# Mutating a minibinder against a Sulfurimonas porin family protein

Target, a porin family protein from Sulfurimonas: MKKIALAVLLASGLMAADSGVYIGADIGNTAFDMKASALGVSAEEKDDGGSQTLKVGYYLDKNSRACISYQNINVDGGDAYHFGIGYDYLIGDNDIKPFVGGYVGYGSAEVDVYSELDISGVVFGAQAGVNYAINDNFSVEAGYRYIKSNMEDTINIIGVDVKLEVDPIKNWFVGVNYKF

Starting binder and first reference: SSERVRIRKDLKFIRLLIKVVAMAIERLEKMDPGGEDRGEKAAMLIKARMLLRELRRMQRRLEREERREEREERRE

Predicted starting complex, target first:
């Protein structure tokens, strides 16, 4: 009974009016802080790069959507990305809807100078923006992501342990979504 | 050029490491350890100073590469 009830609930959600699968893409800029620590002291530096995000998700209704996403960050001197699961609430009944949401995922950054580094970990944060529905299937949006990060790695160089951390991750974006 | 931007970002990272290691050496030099810890402090200082020398060598190499890229851009 409980397994059948769960299956009916999931199918009903998939068949709800205004629901549907969507794909999305956005581009923007991601900024982040990098902190290095060694022998009890630390220093910090800021960096940034262009970003591209791909999303596959589902509108539960006109005001709710969930997705999986992958963001690539173009950092000269290294590579960075994060992927995860997000949920957005879109406010109102108009074609122009503000939205707020949350995100949890996993990120990774590498530095060309020390290729054995993999500064990685769990990330989580929030996003906000504005979505404009051009028609029933196609929308454009712009927004901002603020992501706290547990991304870290430690490298030993000539007997000295150096810890690298990336936190926070901030992203401005513009993009499009297509709902089937 | 994108090569000059890449070299500058590599330099930014190396300079961050130099900064933290230099600060660490300064802090270690000021510590007054007990007798048994004196050898441990000396070993840490040797390693930290060796690391700082390596990082400065890498910095100088990248700075030479940056100057080379500047010369190539000016010829255009």
């Amino acid at each position: 009974m409980k397994k059948i009830a769960l299956a009916v609930l999931l199918a009903s959600g998939l068949m709800a009016a205004d629901s549907g699968v969507y794909i999305g893409a956005d581009i923007g800029n991601t900024a982040f802080d990098m902190k290095a620590s060694a022998l009890g002291v630390s220093a910090e530096e800021k960096d940034d790069g262009g970003s591209q995000t791909l999303k596959v998700g589902y509108y539960l209704d006109k005001n709710s959507r969930a997705c999986i996403s992958y963001q690539n960050i173009n950092v000269d001197g290294g590579d960075a990305y994060h992927f995860g699961i997000g949920y957005d609430y879109l406010i109102g009944d108009n074609d122009i809807k503000p939205f707020v949401g949350g995100y949890v995922g996993y990120g990774s950054a590498e530095v060309d100078v020390y290729s054995e580094l993999d500064i990685s970990g769990v990330v989580f944060g929030a996003q906000a923006g504005v979505n404009y529905a051009i028609n029933d299937n196609f929308s454009v949006e712009a927004g901002y992501r603020y992501i706290k990060s547990n991304m870290e790695d430690t490298i030993n160089i000539i007997g000295v342990d150096v810890k690298l951390e990336v936190d926070p991750i901030k992203n401005w974006f513009v993009g499009v979504n297509y709902k089937f | 050029s994108s090569e000059r931007v890449r070299i500058r970002k590599d330099l930014k990272f190396i300079r961050l490491l130099i900064k933290v290691v230099a600060m660490a050496i300064e802090r270690l030099e000021k510590m007054d350890p007990g007798g048994e810890d004196r050898g441990e402090k000396a070993a840490m200082l040797i390693k930290a100073r060796m690391l700082l020398r390596e990082l400065r060598r890498m910095q100088r190499r990248l700075e030479r590469e940056e100057r080379r890229e500047e010369r190539e851009e000016r010829r255009e």

All structures and binding effects here are computed, not measured.

## 1. K9Q, K12E, L17I

Binder Lys9 forms a salt bridge with target Asp47, Lys12 meets target Glu45, and Leu17 grazes target Tyr114. What is the net effect of K9Q, K12E and L17I on binding?

Result: A large predicted loss, with no reliable placement of the binder. Removing two positive charges and adding a negative one probably suits this acidic patch poorly, though no mutation is isolated.

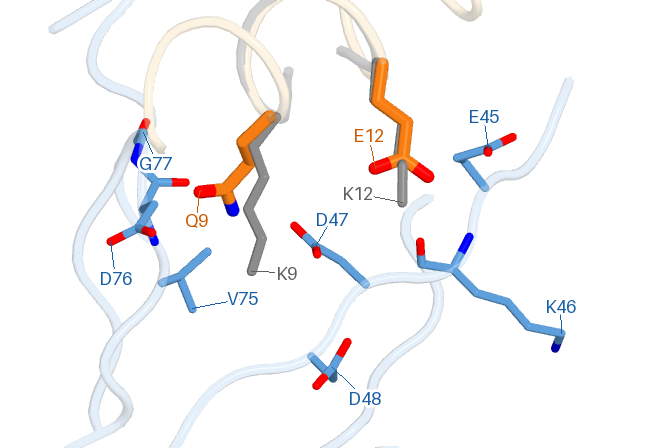
K9Q and K12E, overlaid on the reference pose near target Glu45 and Asp47, with old side chains gray, new ones orange and target residues blue. Only one of the repeated predictions is pictured each time, with dashes for its possible hydrogen bonds; the discussion ignores those that don't recur across predictions.

## 2. K12R, A24M, K47Y

Binder Lys12, Ala24 and Lys47 touch target Glu45, Leu39 and Gly159, respectively. Following K12R, A24M and K47Y, how does binding compare with the reference?

Result: It is predicted to be far worse, and no dependable pose emerges. Arginine preserves the charge, so added bulk at position 24 or 47 is the likelier cause.

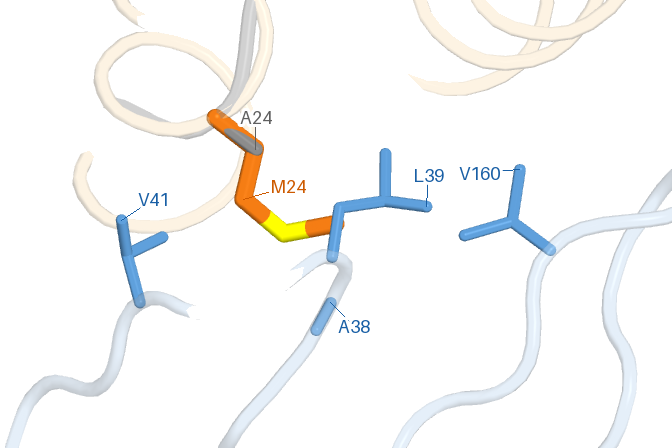
A24M, overlaid on the reference pose near target Leu39 and Val41.

## 3. V5A, L16R, E54D

Binder Val5 touches target Asp76, Leu16 lies across target Met34, Ala36 and Ala43 through Glu45, and Glu54 meets target Ile158. Do V5A, L16R and E54D raise binding?

Result: They don't; predicted binding falls sharply, leaving the new contacts uncertain. Placing arginine's charge against the nonpolar part of Leu16's site may contribute.

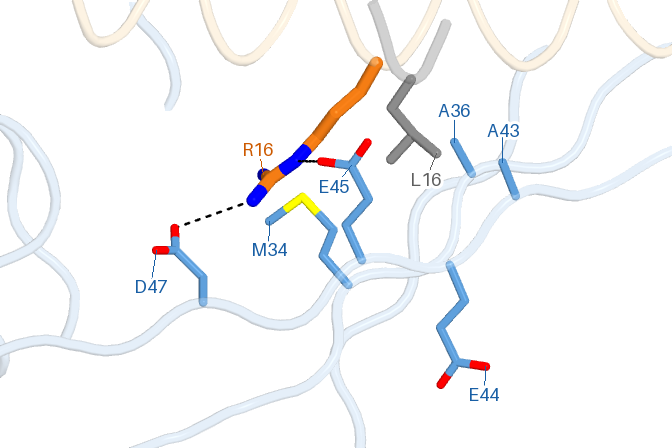
L16R beside target Met34, Ala36 and Glu45.

## 4. L17E, K19E, A48V

Binder Leu17 brushes target Ala36, Tyr114 and Val162, Lys19 rests against target Ala43, and Ala48 skims target Leu39 and Val160. Should we expect L17E, K19E and A48V to leave binding intact, or change it?

Result: Expect a large change for the worse, without a credible pose. Plausibly, binder Glu17 is costly in nonpolar surroundings, and the target's acidic residues repel the added negative charge.

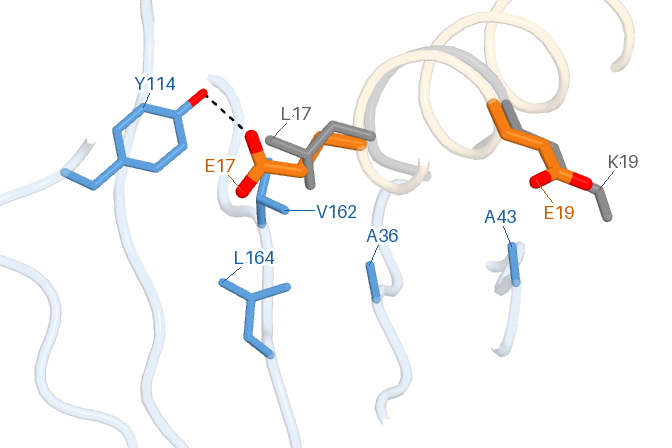
L17E and K19E near target Ala43, Tyr114 and Val162.

## 5. A48V

Binder Ala48 only just reaches target Leu39 and Val160. Could A48V alone weaken the interaction?

Result: Unlikely; predicted binding stays similar. Valine makes fuller contact with target Leu39 without evident benefit. Its tolerance points to the glutamates as the trouble in mutant 4.

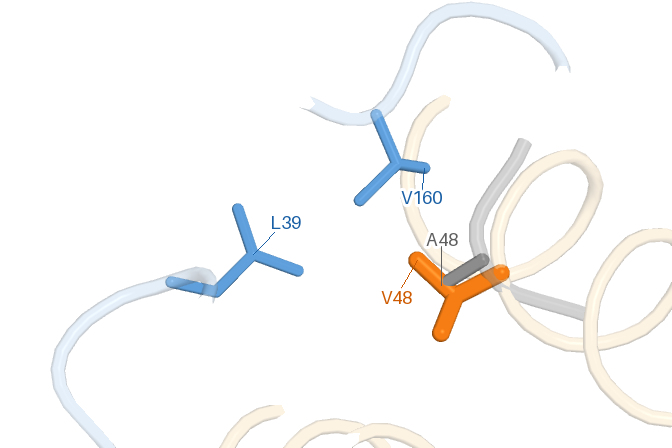
A48V beside target Leu39 and Val160.

## 6. L16V, V20I, M50L

Binder Leu16 covers the patch around target Met34, Val20 nestles against target Ala36, Ser37, Ala38, Val41 and Ser42, and Met50 touches target Ile158. What net effect do L16V, V20I and M50L have?

Result: A large loss in computed binding, with no trustworthy pose. All three positions remain hydrophobic, suggesting that shape matters at one or more of them.

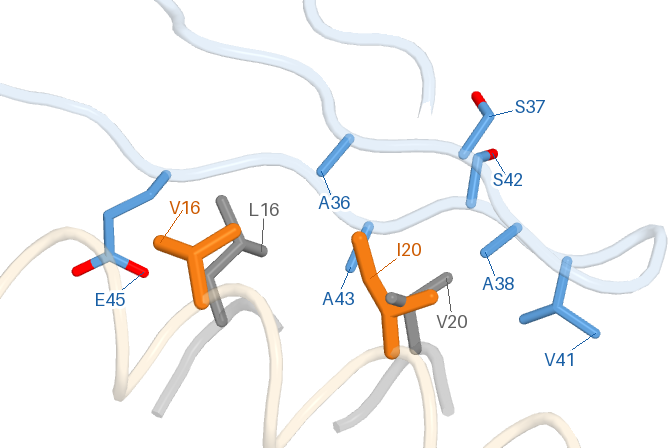
V20I and L16V against target Ala36, Val41 and Ala43.

## 7. K12E, F13L, V20W

Binder Lys12 meets target Glu45, Phe13 sits among target Met34, Val111, Tyr114 and Leu164, and Val20 faces target Ala36 and Val41. After K12E, F13L and V20W, how does the mutant compare with the reference?

Result: It is predicted to bind far worse and cannot be placed reliably. Charge repulsion, loss of the aromatic ring at 13 and crowding by tryptophan are all possible causes.

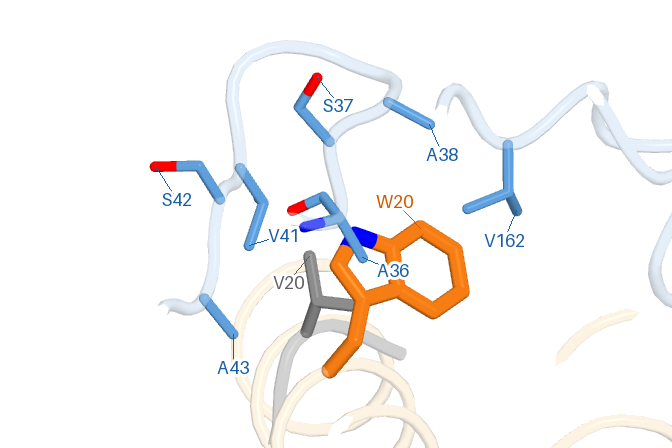
V20W beside target Ala36, Ala38 and Val41.

## 8. R27T

Binder Arg27 hydrogen-bonds to the backbone of target Gly40. Does R27T raise binding?

Result: It doesn't; it lowers predicted binding. Threonine merely grazes target Val41 and seems too short to supply the hydrogen bond. Binder Asp10 also loses its close approach to the like-charged target Asp112, but any relief fails to compensate.

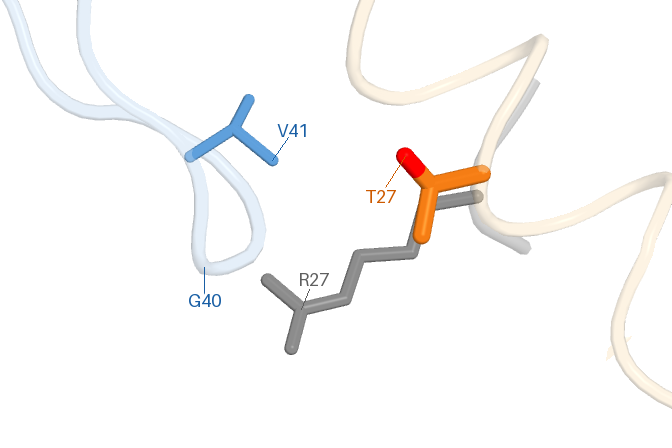
R27T near target Gly40 and Val41.

## 9. D10N, L16M, M58Q

Binder Asp10 touches target Val113 near Asp112, Leu16 covers the patch around target Met34, and Met58 meets target Tyr114. Should D10N, L16M and M58Q change binding or leave it intact?

Result: Predicted binding stays intact. Binder Asn10 keeps target Val113 without the like charge, Met16 retains target Met34, Ala36 and Glu45, and Gln58 has no lasting contact. The effects may be small or may cancel.

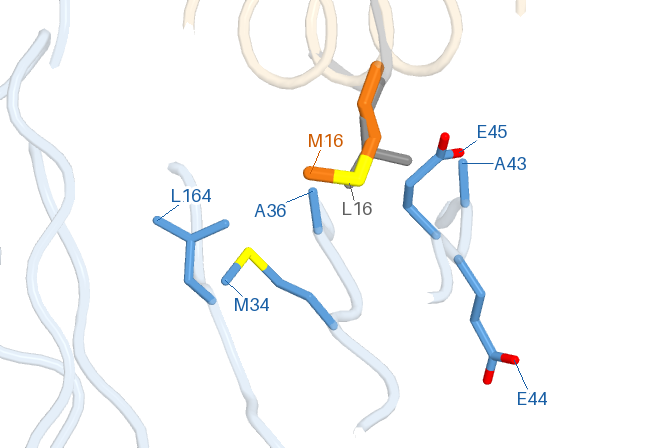
L16M against target Met34, Ala36 and Glu45.

## 10. V20F

Binder Val20 fits against the target strands carrying Ala36 and Val41. Could V20F weaken the interaction?

Result: Yes, it is predicted to weaken it greatly, leaving no convincing pose. The ring probably overfills a snug site, consistent with the losses in mutants carrying isoleucine or tryptophan here.

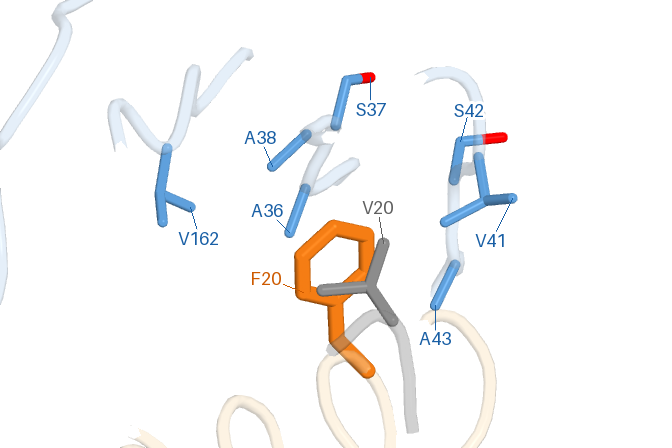
V20F beside target Ala36, Ala38 and Val41.

## 11. A24I

Binder Ala24 rests against target Leu39. What is the net effect of A24I?

Result: A net loss in predicted binding, with the pose uncertain. Alanine's small methyl group may let the helix approach this target loop more closely than isoleucine allows.

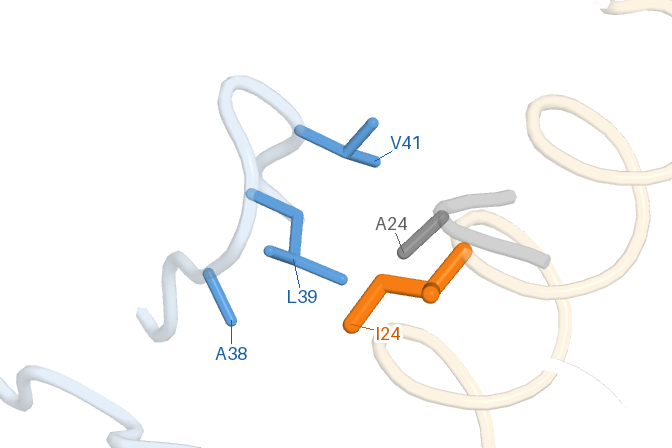
A24I near target Ala38, Leu39 and Val41.

## 12. A24V, R27G, L28I

Binder Ala24 and, more lightly, Leu28 touch target Leu39, while Arg27 bonds to the backbone of target Gly40. Following A24V, R27G and L28I, how does binding compare with the reference?

Result: It is computed to be far worse, with no settled placement. The mutant combines two likely liabilities, more bulk at 24 and loss of Arg27, and glycine may also loosen the helix.

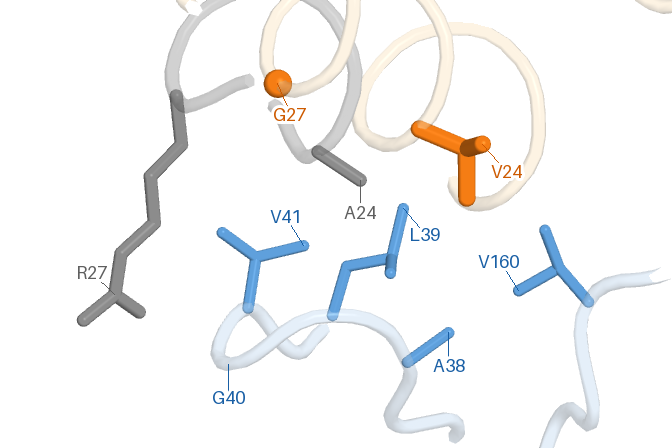
A24V and R27G near target Leu39 and Gly40.

## 13. L51S

Binder Leu51, on the second helix, lies against target Ile157 and Val160. Does L51S raise binding?

Result: It does, in the prediction, and this mutant becomes the reference. Serine keeps both contacts and hydrogen-bonds to the backbone of target Ile157. Binder Phe13 also gains target Leu117, and binder Leu55 gains target Ile157. A small hydroxyl-bearing side chain probably helps by satisfying an exposed backbone group.

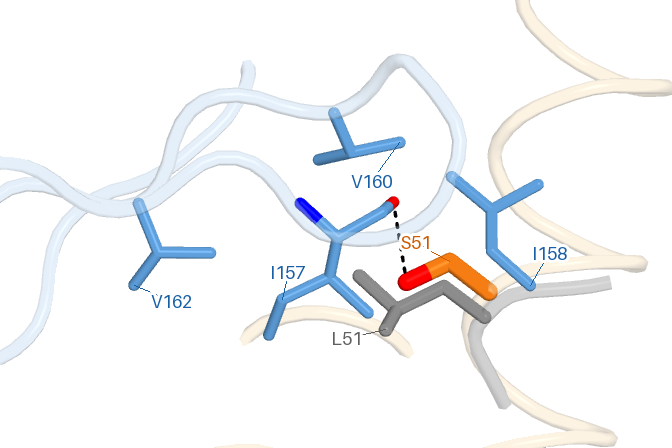
L51S beside target Ile157 and Val160.

## 14. V5R, K9G, V21I

Binder Val5 and Lys9 touch target Asp76, Lys9 also pairs with target Asp47, and binder Val21 has no persistent contact. Should we expect V5R, K9G and V21I to preserve binding or change it?

Result: Expect a large change for the better; all three join L51S in the reference. Binder Arg5 forms a salt bridge with target Asp76, Gly9 gives up lysine's bridge, and Ile21 brushes target Ala38, Val160 and Val162. Binder Met23, Ser51 and Leu55 lose contact with target Val41, Val160 and Ile157, respectively. The new salt bridge is a plausible contributor, but no mutation can be credited alone.

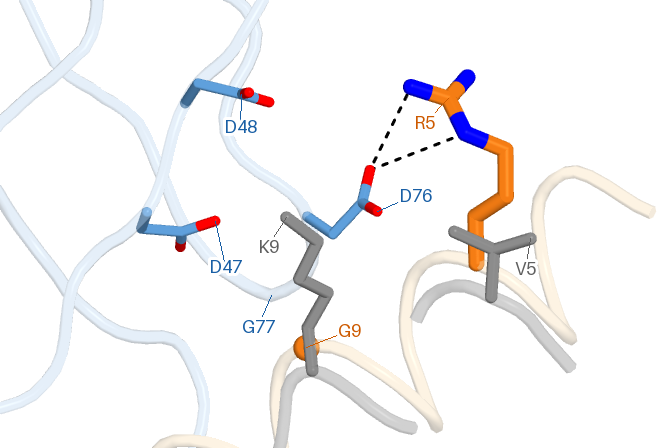
K9G and V5R near target Asp47 and Asp76.

## 15. D10N, K12R, K19R

Binder Asp10 lies near target Asp112, Lys12 now forms a salt bridge with target Asp47, and Lys19 touches target Ala43. Could D10N, K12R and K19R weaken the interaction?

Result: Unlikely; modelled binding is similar, and the reference stands. Binder Asn10 removes the like charge, Arg12 keeps the bridge, and Arg19 adds one to target Glu45 plus a hydrogen bond to the target's Glu44 backbone. Binder Val20 loses target Ala38. The new polar contacts may only repay the cost of displacing water.

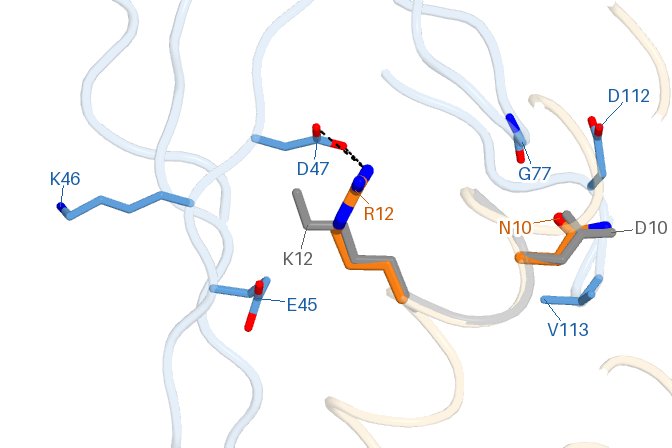
K12R and D10N near target Asp47, Asp112 and Val113.

## 16. R6A, D10N, L16F

Binder Arg6 skims target Gly77 and Asp112, Asp10 touches target Val113, and Leu16 covers the patch around target Met34. What net effect do R6A, D10N and L16F have?

Result: No net effect is predicted. Binder Phe16 keeps leucine's contacts and adds target Lys35, suggesting room for a ring. Binder Ser51 and Leu55 regain target Val160 and Ile157, while binder Val20 loses target Ser37.

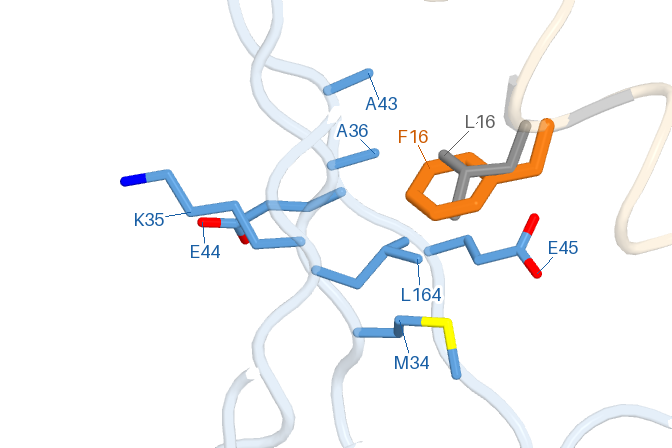
L16F against target Met34, Lys35 and Ala36.

## 17. R6A, L16F, K47N

Binder Arg6 grazes target Gly77, Leu16 contacts target Met34, and Lys47 meets target Gly159. After R6A, L16F and K47N, how does the mutant compare with the reference?

Result: It is predicted to bind comparably. Binder Phe16, Met44 and Ser51 gain target Lys35, Leu39 and Val160, respectively, and binder Val20 again loses target Ser37. The contacts do not explain why these additions bring no gain.

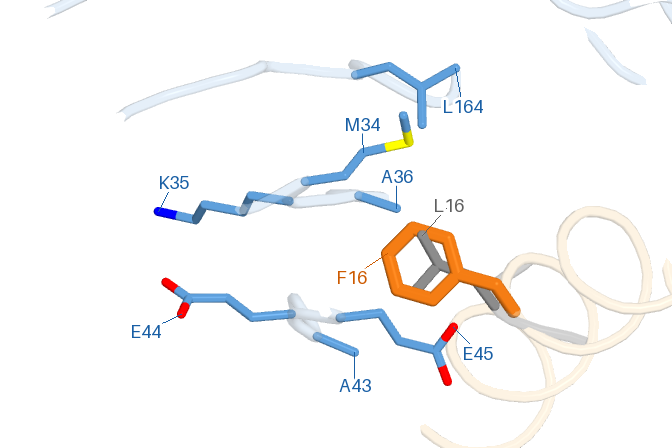
L16F near target Met34, Lys35 and Glu45.

## 18. K47N

Binder Lys47 leans against target Gly159. Does K47N alone raise binding?

Result: It doesn't; predicted binding is flat. Asparagine keeps the contact, which apparently needs no positive charge.

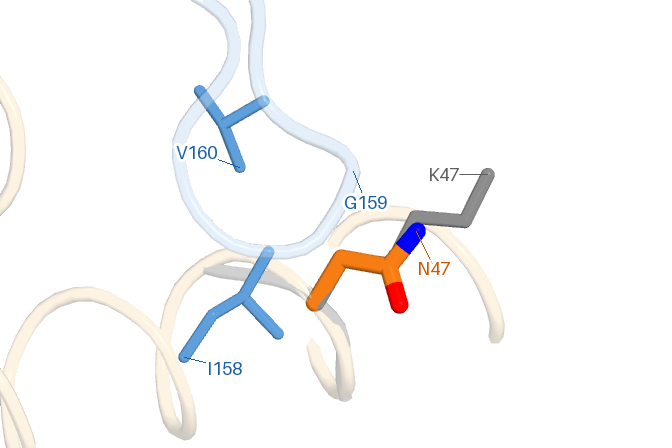
K47N beside target Ile158, Gly159 and Val160.

## What this target wants

The best design is mutant 14, carrying V5R, K9G, V21I and L51S. It has a confidently modelled interface and is predicted to bind far better than the start.

Final sequence: SSERRRIRGDLKFIRLLIKVIAMAIERLEKMDPGGEDRGEKAAMLIKARMSLRELRRMQRRLEREERREEREERRE

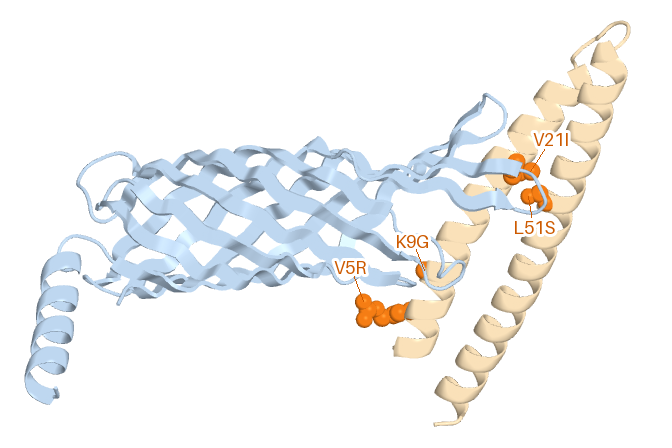
The final complex, with the target pale blue, the binder pale orange and side chains that differ from the start as orange spheres.

The predictions favor a closely fitted hydrophobic face on the binder's first helix. Phe13 occupies the nonpolar cluster around target Tyr114, though it is never mutated alone. Position 16 suits leucine, and mutants with methionine or phenylalanine there hold level. Val20 and Ala24 are best kept small, since every mutant enlarging either fares worse.

Around this face, the predictions favor positive binder residues at 5 and 12, opposite target Asp76 and Asp47. They also favor hydrogen bonds to the target backbone, from binder Arg27 to Gly40 and from binder Ser51 to Ile157, each supported by a single mutation.

Avoid bulk at binder positions 20 and 24 and a short side chain at 27. Combined mutants also argue, less firmly, against arginine at 16 and glutamate at 12, 17 or 19. Extra contacts alone, as at 16, 19 and 48, do not guarantee better predicted binding.